Changes to a minibinder against peptide deformylase

Peptide deformylase is the enzyme that removes the formyl group from newly made proteins. The site considered here comprised its N-terminal segment, a nearby helix and an adjoining loop.

Target sequence: MSVVLPVAKRGEDILKLIAAPVSANELNSNWLYQLADAMHATMLERNGVGIAAPQVYISKRVIIVASRPNPRYPDAPEMNAVVMVNPEILEFSSETCLGEEGCLSVPDERGQVERAEMVKVKYLTLQGEAVETIFHGFPARIVQHEVDHLNGILFVERIS

Starting binder, 70 residues: MSPEEQIRAFVIQMEIFERYKDEDEVVEKLLEKLREYKGTEFMEFLLKMGINFAEHKGFPVDEFEERLKQ

Here is the predicted structure of the unmutated complex.
């Protein structure tokens, strides 16, 4: 049975930290798989489209990007969920889009946030395999939102 | 708390969830761990995780906290 974890709320110190990288000897480990599984379950329980490990009180650079239609985002495009270890945005498009965002850590608040339309991301799989890929649109928005969490930034700080 | 201590607390809870299938046993084992670390920052962190579990499983938070004082 997948475990649903507590979610840190706006104002808690852990959300303000710069999350630590996952070290090479932590890749392909039991706890890292368990963490990713629990993050995913927590995200799904809360109708999320992404989640970052600091939101579940683990200050490590792990995110999940998982756009899919749900009650909070009925028009979200569907994609396979992607677990990213040590994600790094290598490129932001000059083109941006204004779009509505919410956050599991800021319940009952949503706002309009300007994000790059496209991002190129480098990351590791849970097994430590290097991946480089490009996201557009809503998935790109999720990547930028979740990477902000790893840098101690909440979406409310980016509302214009 | 360091990321290493956060991971340790996470692992403790996951081991309890894997080993015990009955909700009452899981709650009892969480209470045992909280008592073991009573009066520490680690206990406070672990309690935050345990309260969320108790609420999701329908265990009254007040009863959970009351038993912790014993």
């Amino acid at each position: 049975m997948s475990v649903v974890l507590p979610v840190a709320k706006r104002g808690e110190d852990i959300l303000k930290l710069i999350a630590a990288p996952v070290s090479a000897n932590e890749l392909n480990s039991n706890w890292l798989y368990q963490l990713a599984d629990a993050m995913h379950a927590t995200m799904l329980e809360r109708n999320g489209v992404g989640i970052a490990a600091p939101q579940v009180y683990i200050s490590k650079r792990v995110i999940i990007v998982a756009s899919r239609p749900n009650p909070r985002y009925p028009d979200a495009p569907e994609m396979n969920a992607v677990v990213m270890v040590n994600p790094e945005i290598l490129e932001f498009s000059s083109e941006t889009c204004l779009g509505e965002e919410g956050c599991l850590s800021v319940p009952d608040e949503r706002g309009q946030v300007e994000r790059a339309e496209m991002v190129k991301v480098k990351y590791l799989t849970l097994q430590g395999e290097a991946v480089e890929t490009i996201f557009h649109g809503f998935p790109a928005r999720i990547v930028q939102h979740e990477v902000d969490h790893l840098n101690g930034i909440l979406f409310v700080e980016r509302i214009s | 708390m360091s990321p290493e201590e956060q991971i340790r607390a996470f692992v403790i809870q996951m081991e309890i969830f894997e080993r015990y299938k009955d909700e009452d046993e899981v709650v009892e084992k969480l209470l045992e761990k909280l008592r073991e670390y009573k009066g520490t920052e680690f206990m406070e962190f672990l309690l935050k995780m345990g309260i969320n579990f108790a609420e999701h499983k329908g265990f009254p938070v007040d009863e959970f906290e009351e038993r912790l004082k014993q």

The starting binder met this site with its first and third helices. All structures and effects on binding came from a prediction model and are presumably reasonable estimates, but none was measured. Each trial changed binder residues in the current lead, the best design so far, and was judged against it.

1. The first trial put tyrosine in place of Ile7, which lay against target Trp31 and Lys60, and lysine in place of Asn52, which touched target Pro6. The pair was predicted to impair binding severely. No reliable complex emerged. Both side chains were larger than before, so either may have crowded the interface.

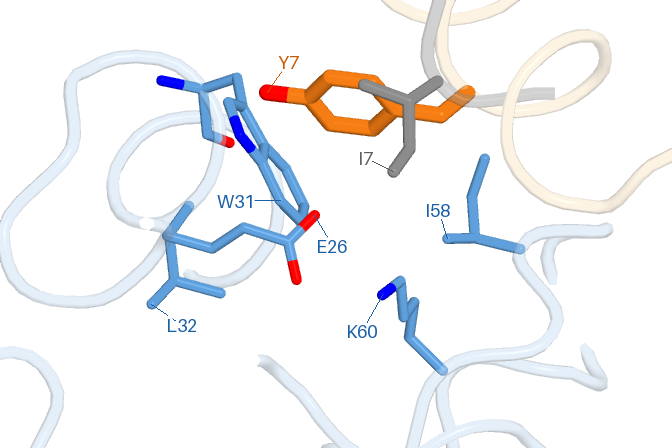
Tyrosine in place of Ile7, overlaid on the earlier pose near target Trp31, Ile58 and Lys60, with the old side chain gray, the new one orange and target residues blue. In every panel, a dashed line is a polar contact in that particular model; a bond that most other predictions lack is treated as absent in the text.

2. Tyrosine went in place of Gln6, which touched target Ile58 and hydrogen-bonded to the backbone of Ser59, and isoleucine in place of Phe45, which rested on target Tyr57. By the model, this variant was far less likely to bind. Its position was uncertain, perhaps because it had given up both a well-placed amide and an aromatic contact.

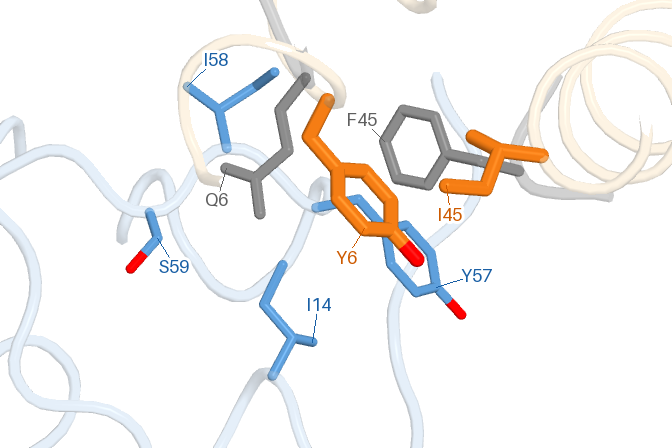
Tyrosine in place of Gln6 and isoleucine in place of Phe45, overlaid on the earlier pose beside target Tyr57, Ile58 and Ser59.

3. Binder Lys48 formed a salt bridge with target Glu12 and lay against Tyr57, while binder His56 touched target Val4. Isoleucine in place of Lys48 and tyrosine in place of His56 were predicted to diminish binding greatly. Without a dependable structure, the branched side chain and the larger ring remained equally suspect.

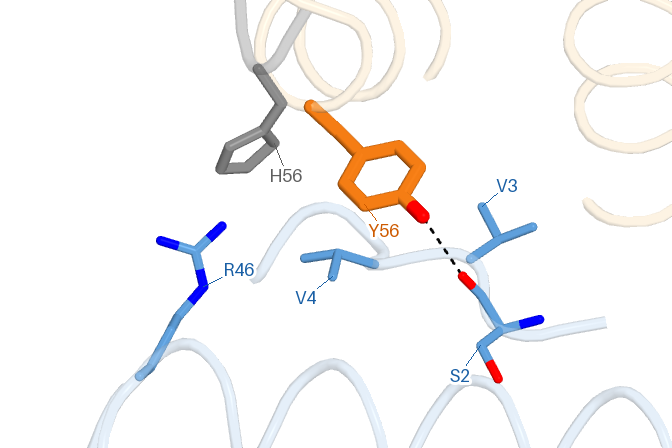
Tyrosine in place of His56, near target Ser2, Val3 and Val4.

4. Aspartate in place of Glu18, a hydrogen-bond partner of target Gln34, accompanied isoleucine in place of Phe45, the neighbor of target Tyr57. Predicted binding fell sharply, and the starting design remained the current lead. The model could not place the variant with confidence. Aspartate may have been too short, although Ile45 had now appeared in two heavy losses.

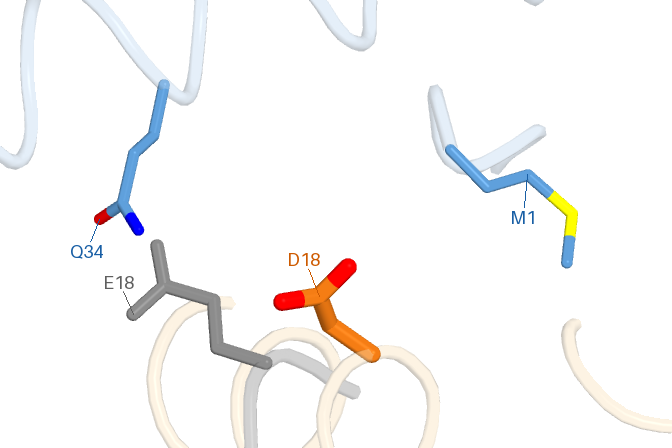
Aspartate in place of Glu18, overlaid on the earlier pose near target Met1 and Gln34.

5. This trial combined valine in place of Ile7, methionine in place of Lys48 and alanine in place of Asn52. The old residues touched target Trp31 and Lys60, Glu12 and Tyr57, and Pro6, respectively. The changes were predicted to improve binding, and all were carried forward. The salt bridge to Glu12 disappeared, but the other partners were kept, and binder Pro3 reached target Ala20 and Ser59. Smaller residues at 7 and 52 may have let the helices settle closer, with methionine providing a flexible, nonpolar surface for Tyr57.

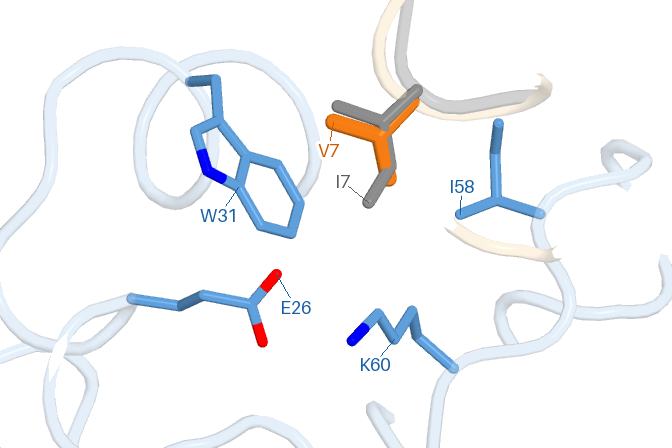
Valine in place of Ile7, beside target Trp31, Ile58 and Lys60.

6. Binder Phe10 sat among target Leu5, Gln34, Leu35 and Ala38, Phe17 touched target Met1, and Met49 grazed target Pro6. With alanine in place of Phe10, glutamine in place of Phe17 and isoleucine in place of Met49, the binder was much less likely to bind, by the model. No trustworthy pose was found. Losing two rings removed considerable hydrophobic surface, probably most importantly at position 10.

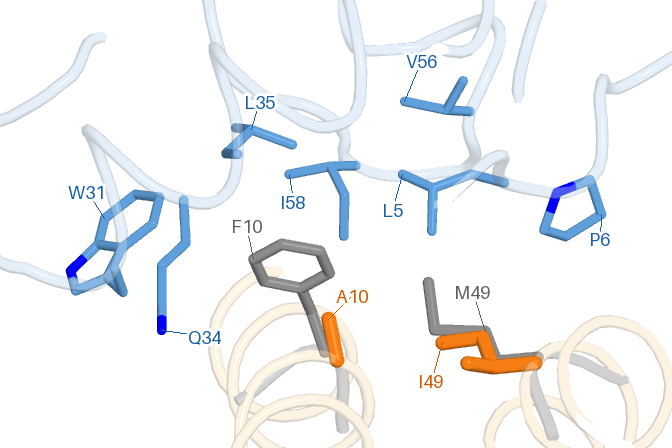
Alanine in place of Phe10 and isoleucine in place of Met49, overlaid on the earlier pose near target Leu5, Pro6 and Leu35.

7. Tryptophan in place of Gln6 and methionine in place of Phe10 altered the residues facing target Ile58 and Ser59 and the patch around target Leu35. Leucine also went in place of Lys57, which brushed target Met1. A large loss of binding was predicted, with no reliable arrangement of the chains. Methionine, though hydrophobic, may have been a poor substitute for a flat ring, but the bulky tryptophan could equally have been responsible.

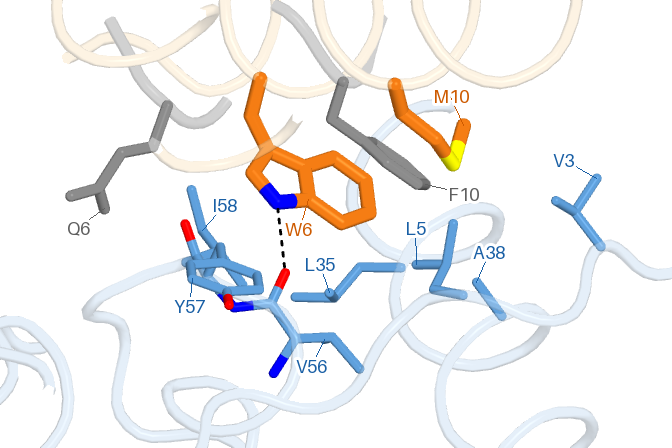
Tryptophan in place of Gln6 and methionine in place of Phe10, near target Leu5, Leu35 and Ile58.

8. Glutamate went in place of Val11, which touched target Trp31, and lysine in place of His56, which touched target Val4. Together they were predicted to boost binding, and the variant became the current lead. Glu11 kept the Trp31 contact, while Lys56 ran along target Met1, Ser2 and Val3, where its flexibility may have suited the chain end. Binder Met14 traded target Val3 for Asn30 and Trp31, and binder Met49 reached target Ile58. Binder Glu18 lost its hydrogen bond, and Phe10 its contact with target Ala38.

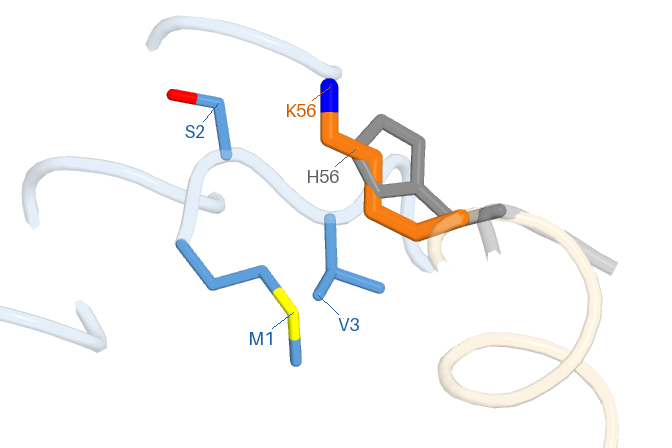
Lysine in place of His56 beside target Met1, Ser2 and Val3, with the old binder overlaid on the new pose.

9. Arginine in place of Phe10, tyrosine in place of Glu11 and tyrosine in place of Lys56 were tried together. The old residues faced, in turn, the target's Leu5 and Leu35 patch, its Trp31 and its N-terminus. The set was predicted to impair binding greatly. No credible complex was obtained. A charge among leucines was a plausible cause, though Tyr56 had also featured in an earlier loss.

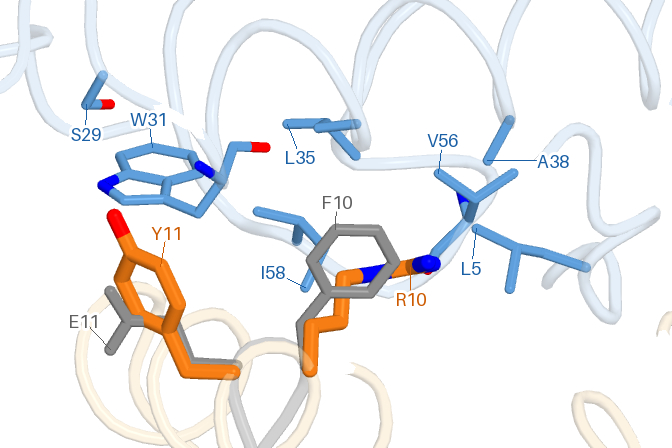
Arginine in place of Phe10 and tyrosine in place of Glu11, overlaid on the earlier pose near target Leu5, Trp31 and Leu35.

10. Alanine went in place of Pro3, which touched target Ala20 and Ser59, and tyrosine in place of Phe45, next to target Tyr57. By the model, the variant was less likely to bind. Ala3 touched target Ser59 and Lys60, Tyr45 added a hydrogen bond to the Tyr57 backbone, and binder Met14 left target Asn30. The new bond did not bring a net gain.

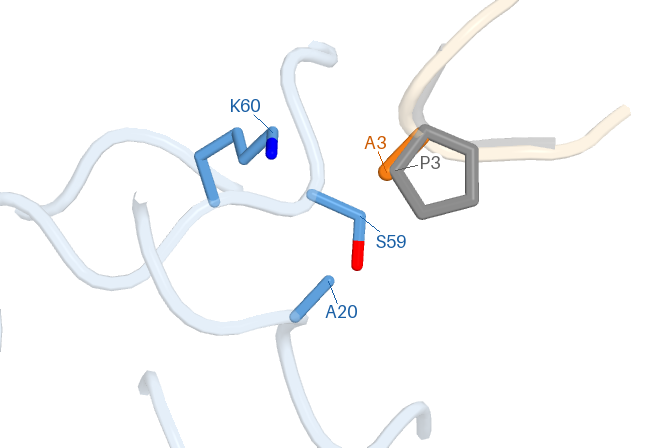
Alanine in place of Pro3, near target Ala20, Ser59 and Lys60.

11. Tyrosine in place of Phe45, beside target Tyr57, was next paired with glutamate in place of Arg8, which had no lasting target contact. This was predicted to diminish binding. Glu8 stayed clear of the target, and Tyr45 made the same backbone bond. Binder Glu18 regained target Gln34, while Met14 again lost Asn30. As the shared change, Tyr45 was the likelier cause, perhaps because its hydroxyl shed water for too little return.

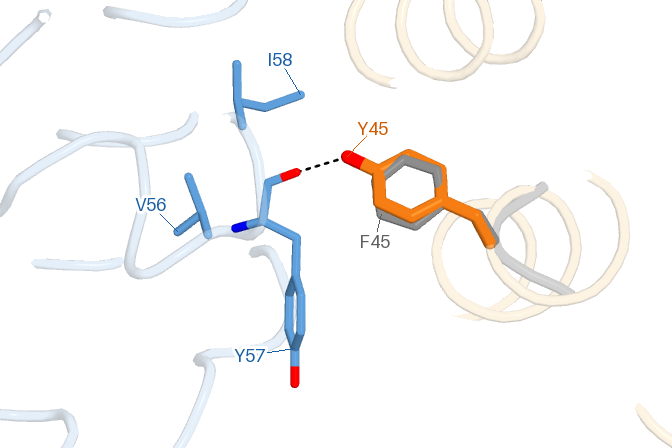
Tyrosine in place of Phe45, beside target Val56, Tyr57 and Ile58.

12. Methionine in place of Phe45, at target Tyr57, was combined with leucine in place of Ala52, which lightly touched target Val3, Val4 and Pro6. Binding was predicted to suffer heavily. The model gave no dependable pose, consistent with either a need for the ring at 45 or limited room at 52.

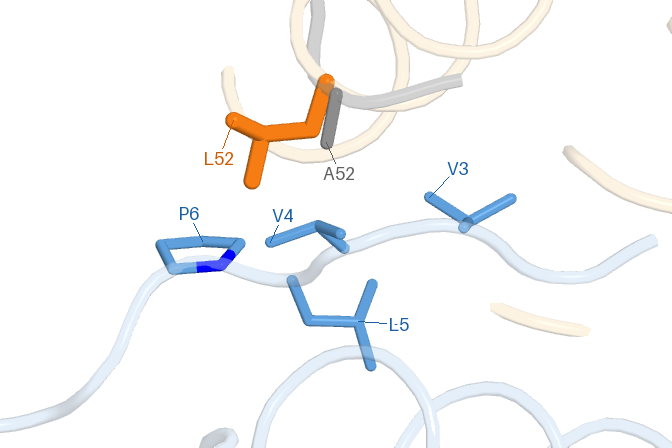
Leucine in place of Ala52, overlaid on the earlier pose near target Val3, Val4, Leu5 and Pro6.

13. Leucine in place of Ala52 and isoleucine in place of Lys56 changed two residues along the target's N-terminal segment. The model rated this binder far less likely to bind. Leu52 met target Pro6 and Tyr57, and Ile56 met Val4 and Pro6, leaving the first three target residues. Binder Glu4 gained a salt bridge to target Lys60, but binder Pro3 and Gln6 lost their packing against target Ser59 and Ile58. The added hydrophobic bulk may have disturbed the seating of both helices.

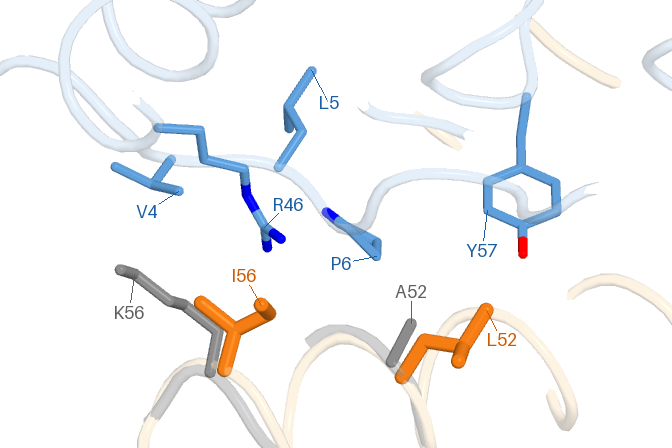
Leucine in place of Ala52 and isoleucine in place of Lys56 near target Val4, Pro6 and Tyr57, with the old binder overlaid on the new pose.

14. Histidine went in place of Gln6, threonine in place of Met48 and glutamate in place of Phe53. The old residues engaged target Ile58 and Ser59, Pro6 and Tyr57, and Met1 and Val3, respectively. These changes were predicted to impair binding markedly. The binder shifted, with His6 moving to target Ile14 and Tyr57 and Thr48 only skimming Pro6. Glu53 kept target Val3 and hydrogen-bonded to the Val4 backbone, which apparently did not offset the lost packing and the lost bond to Ser59.

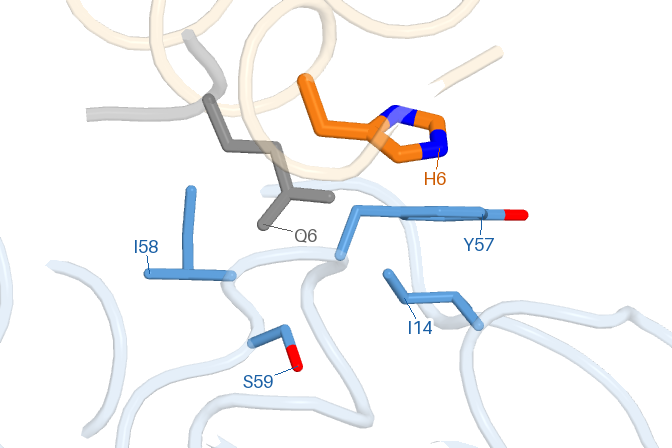
Histidine in place of Gln6, near target Ile14, Tyr57, Ile58 and Ser59.

15. Leucine went in place of Met14, which touched target Asn30, Trp31 and Gln34, and methionine in place of Lys57, which touched target Met1. Lysine in place of Glu36 altered a second-helix position without steady target contact. The combination was predicted to improve binding and became the current lead. Leu14 kept Trp31 and Gln34, Met57 kept Met1, and Lys36 stayed out of contact, while binder Phe10 gained target Trp31. Better nonpolar packing was a plausible reason, though no single change could be credited.

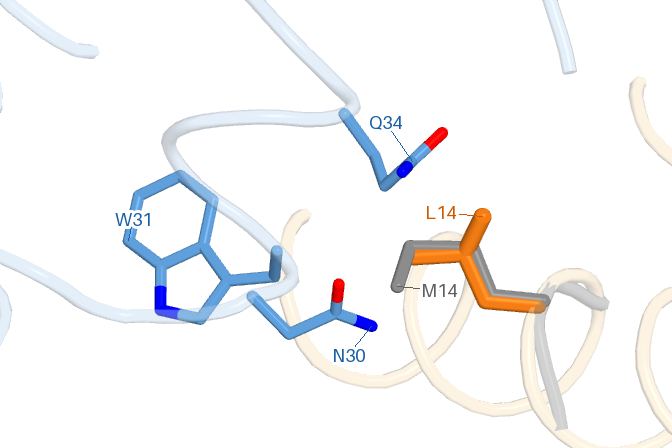
Leucine in place of Met14, beside target Asn30, Trp31 and Gln34.

16. Aspartate in place of Glu18, which now only grazed target Met1, Asn30 and Gln34, came with glutamine in place of Glu23 and alanine in place of Val27, neither in steady target contact. Predicted binding dropped steeply, and no reliable pose remained. The contacts did not explain this, although the changes may have unsettled the binder's own fold.

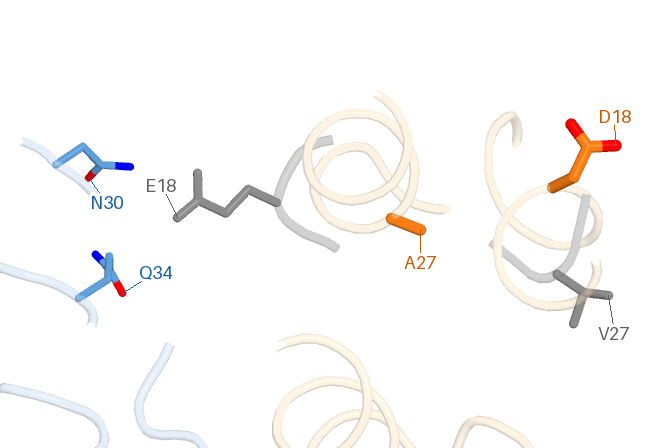
Aspartate in place of Glu18 and alanine in place of Val27, overlaid on the earlier pose with target Asn30 and Gln34.

17. Alanine in place of Pro3, beside target Ala20 and Ser59, was paired with aspartate in place of Glu15, which lacked a stable target contact. Binding was predicted to be essentially unchanged, and the current lead was retained. Ala3 again touched target Ser59 and Lys60, and Asp15 stayed clear. This tolerance further implicated Tyr45 in trial 10.

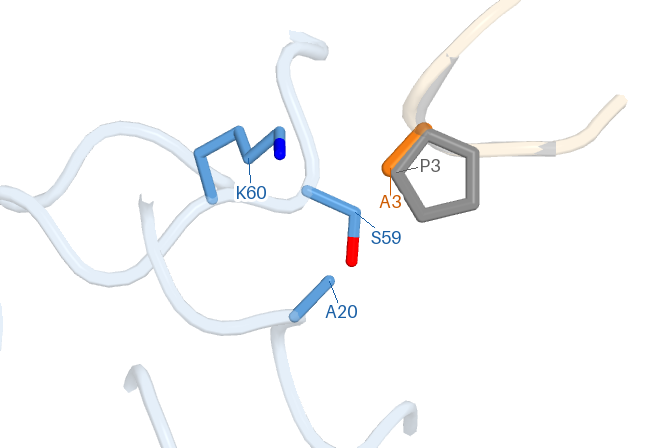
Alanine in place of Pro3, beside target Ala20, Ser59 and Lys60.

The best design was that of trial 15, which also carried the changes from trials 5 and 8. It was predicted to bind far better than the starting design, and its interface was modelled with confidence.

Final binder: MSPEEQVRAFEIQLEIFERYKDEDEVVEKLLEKLRKYKGTEFMEFLLMMGIAFAEKMGFPVDEFEERLKQ

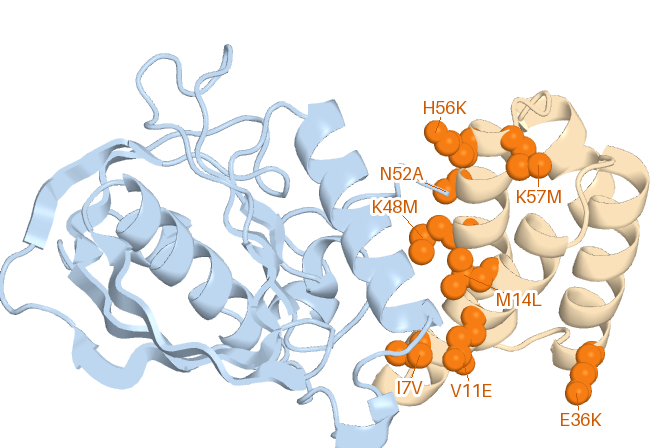
The final complex, with the target pale blue, the binder pale orange and side chains that differ from the start as orange spheres.

The predictions favored a largely nonpolar interface on two binder helices. On the first, Phe10 lay among target Leu5, Trp31, Gln34 and Leu35, with Val7, Glu11 and Leu14 also against Trp31, and Gln6 supplied a hydrogen bond to the target Ser59 backbone. On the third, Phe45 and the flexible Met48 covered target Tyr57, Met49 touched target Ile58, and position 52 was best kept small. The target's N-terminus was met by binder Phe17, Phe53, Met57 and a long, flexible Lys56.

Since changes always came in groups, the cautions remained inferences. The predictions disfavored replacing Phe10 or Phe45, putting rings at 6 or 7, enlarging 52, shortening Glu18, and using isoleucine or threonine at 48 or tyrosine or isoleucine at 56. They favored close fit over added polar bonds, as new hydrogen bonds and salt bridges repeatedly appeared in variants expected to bind less well.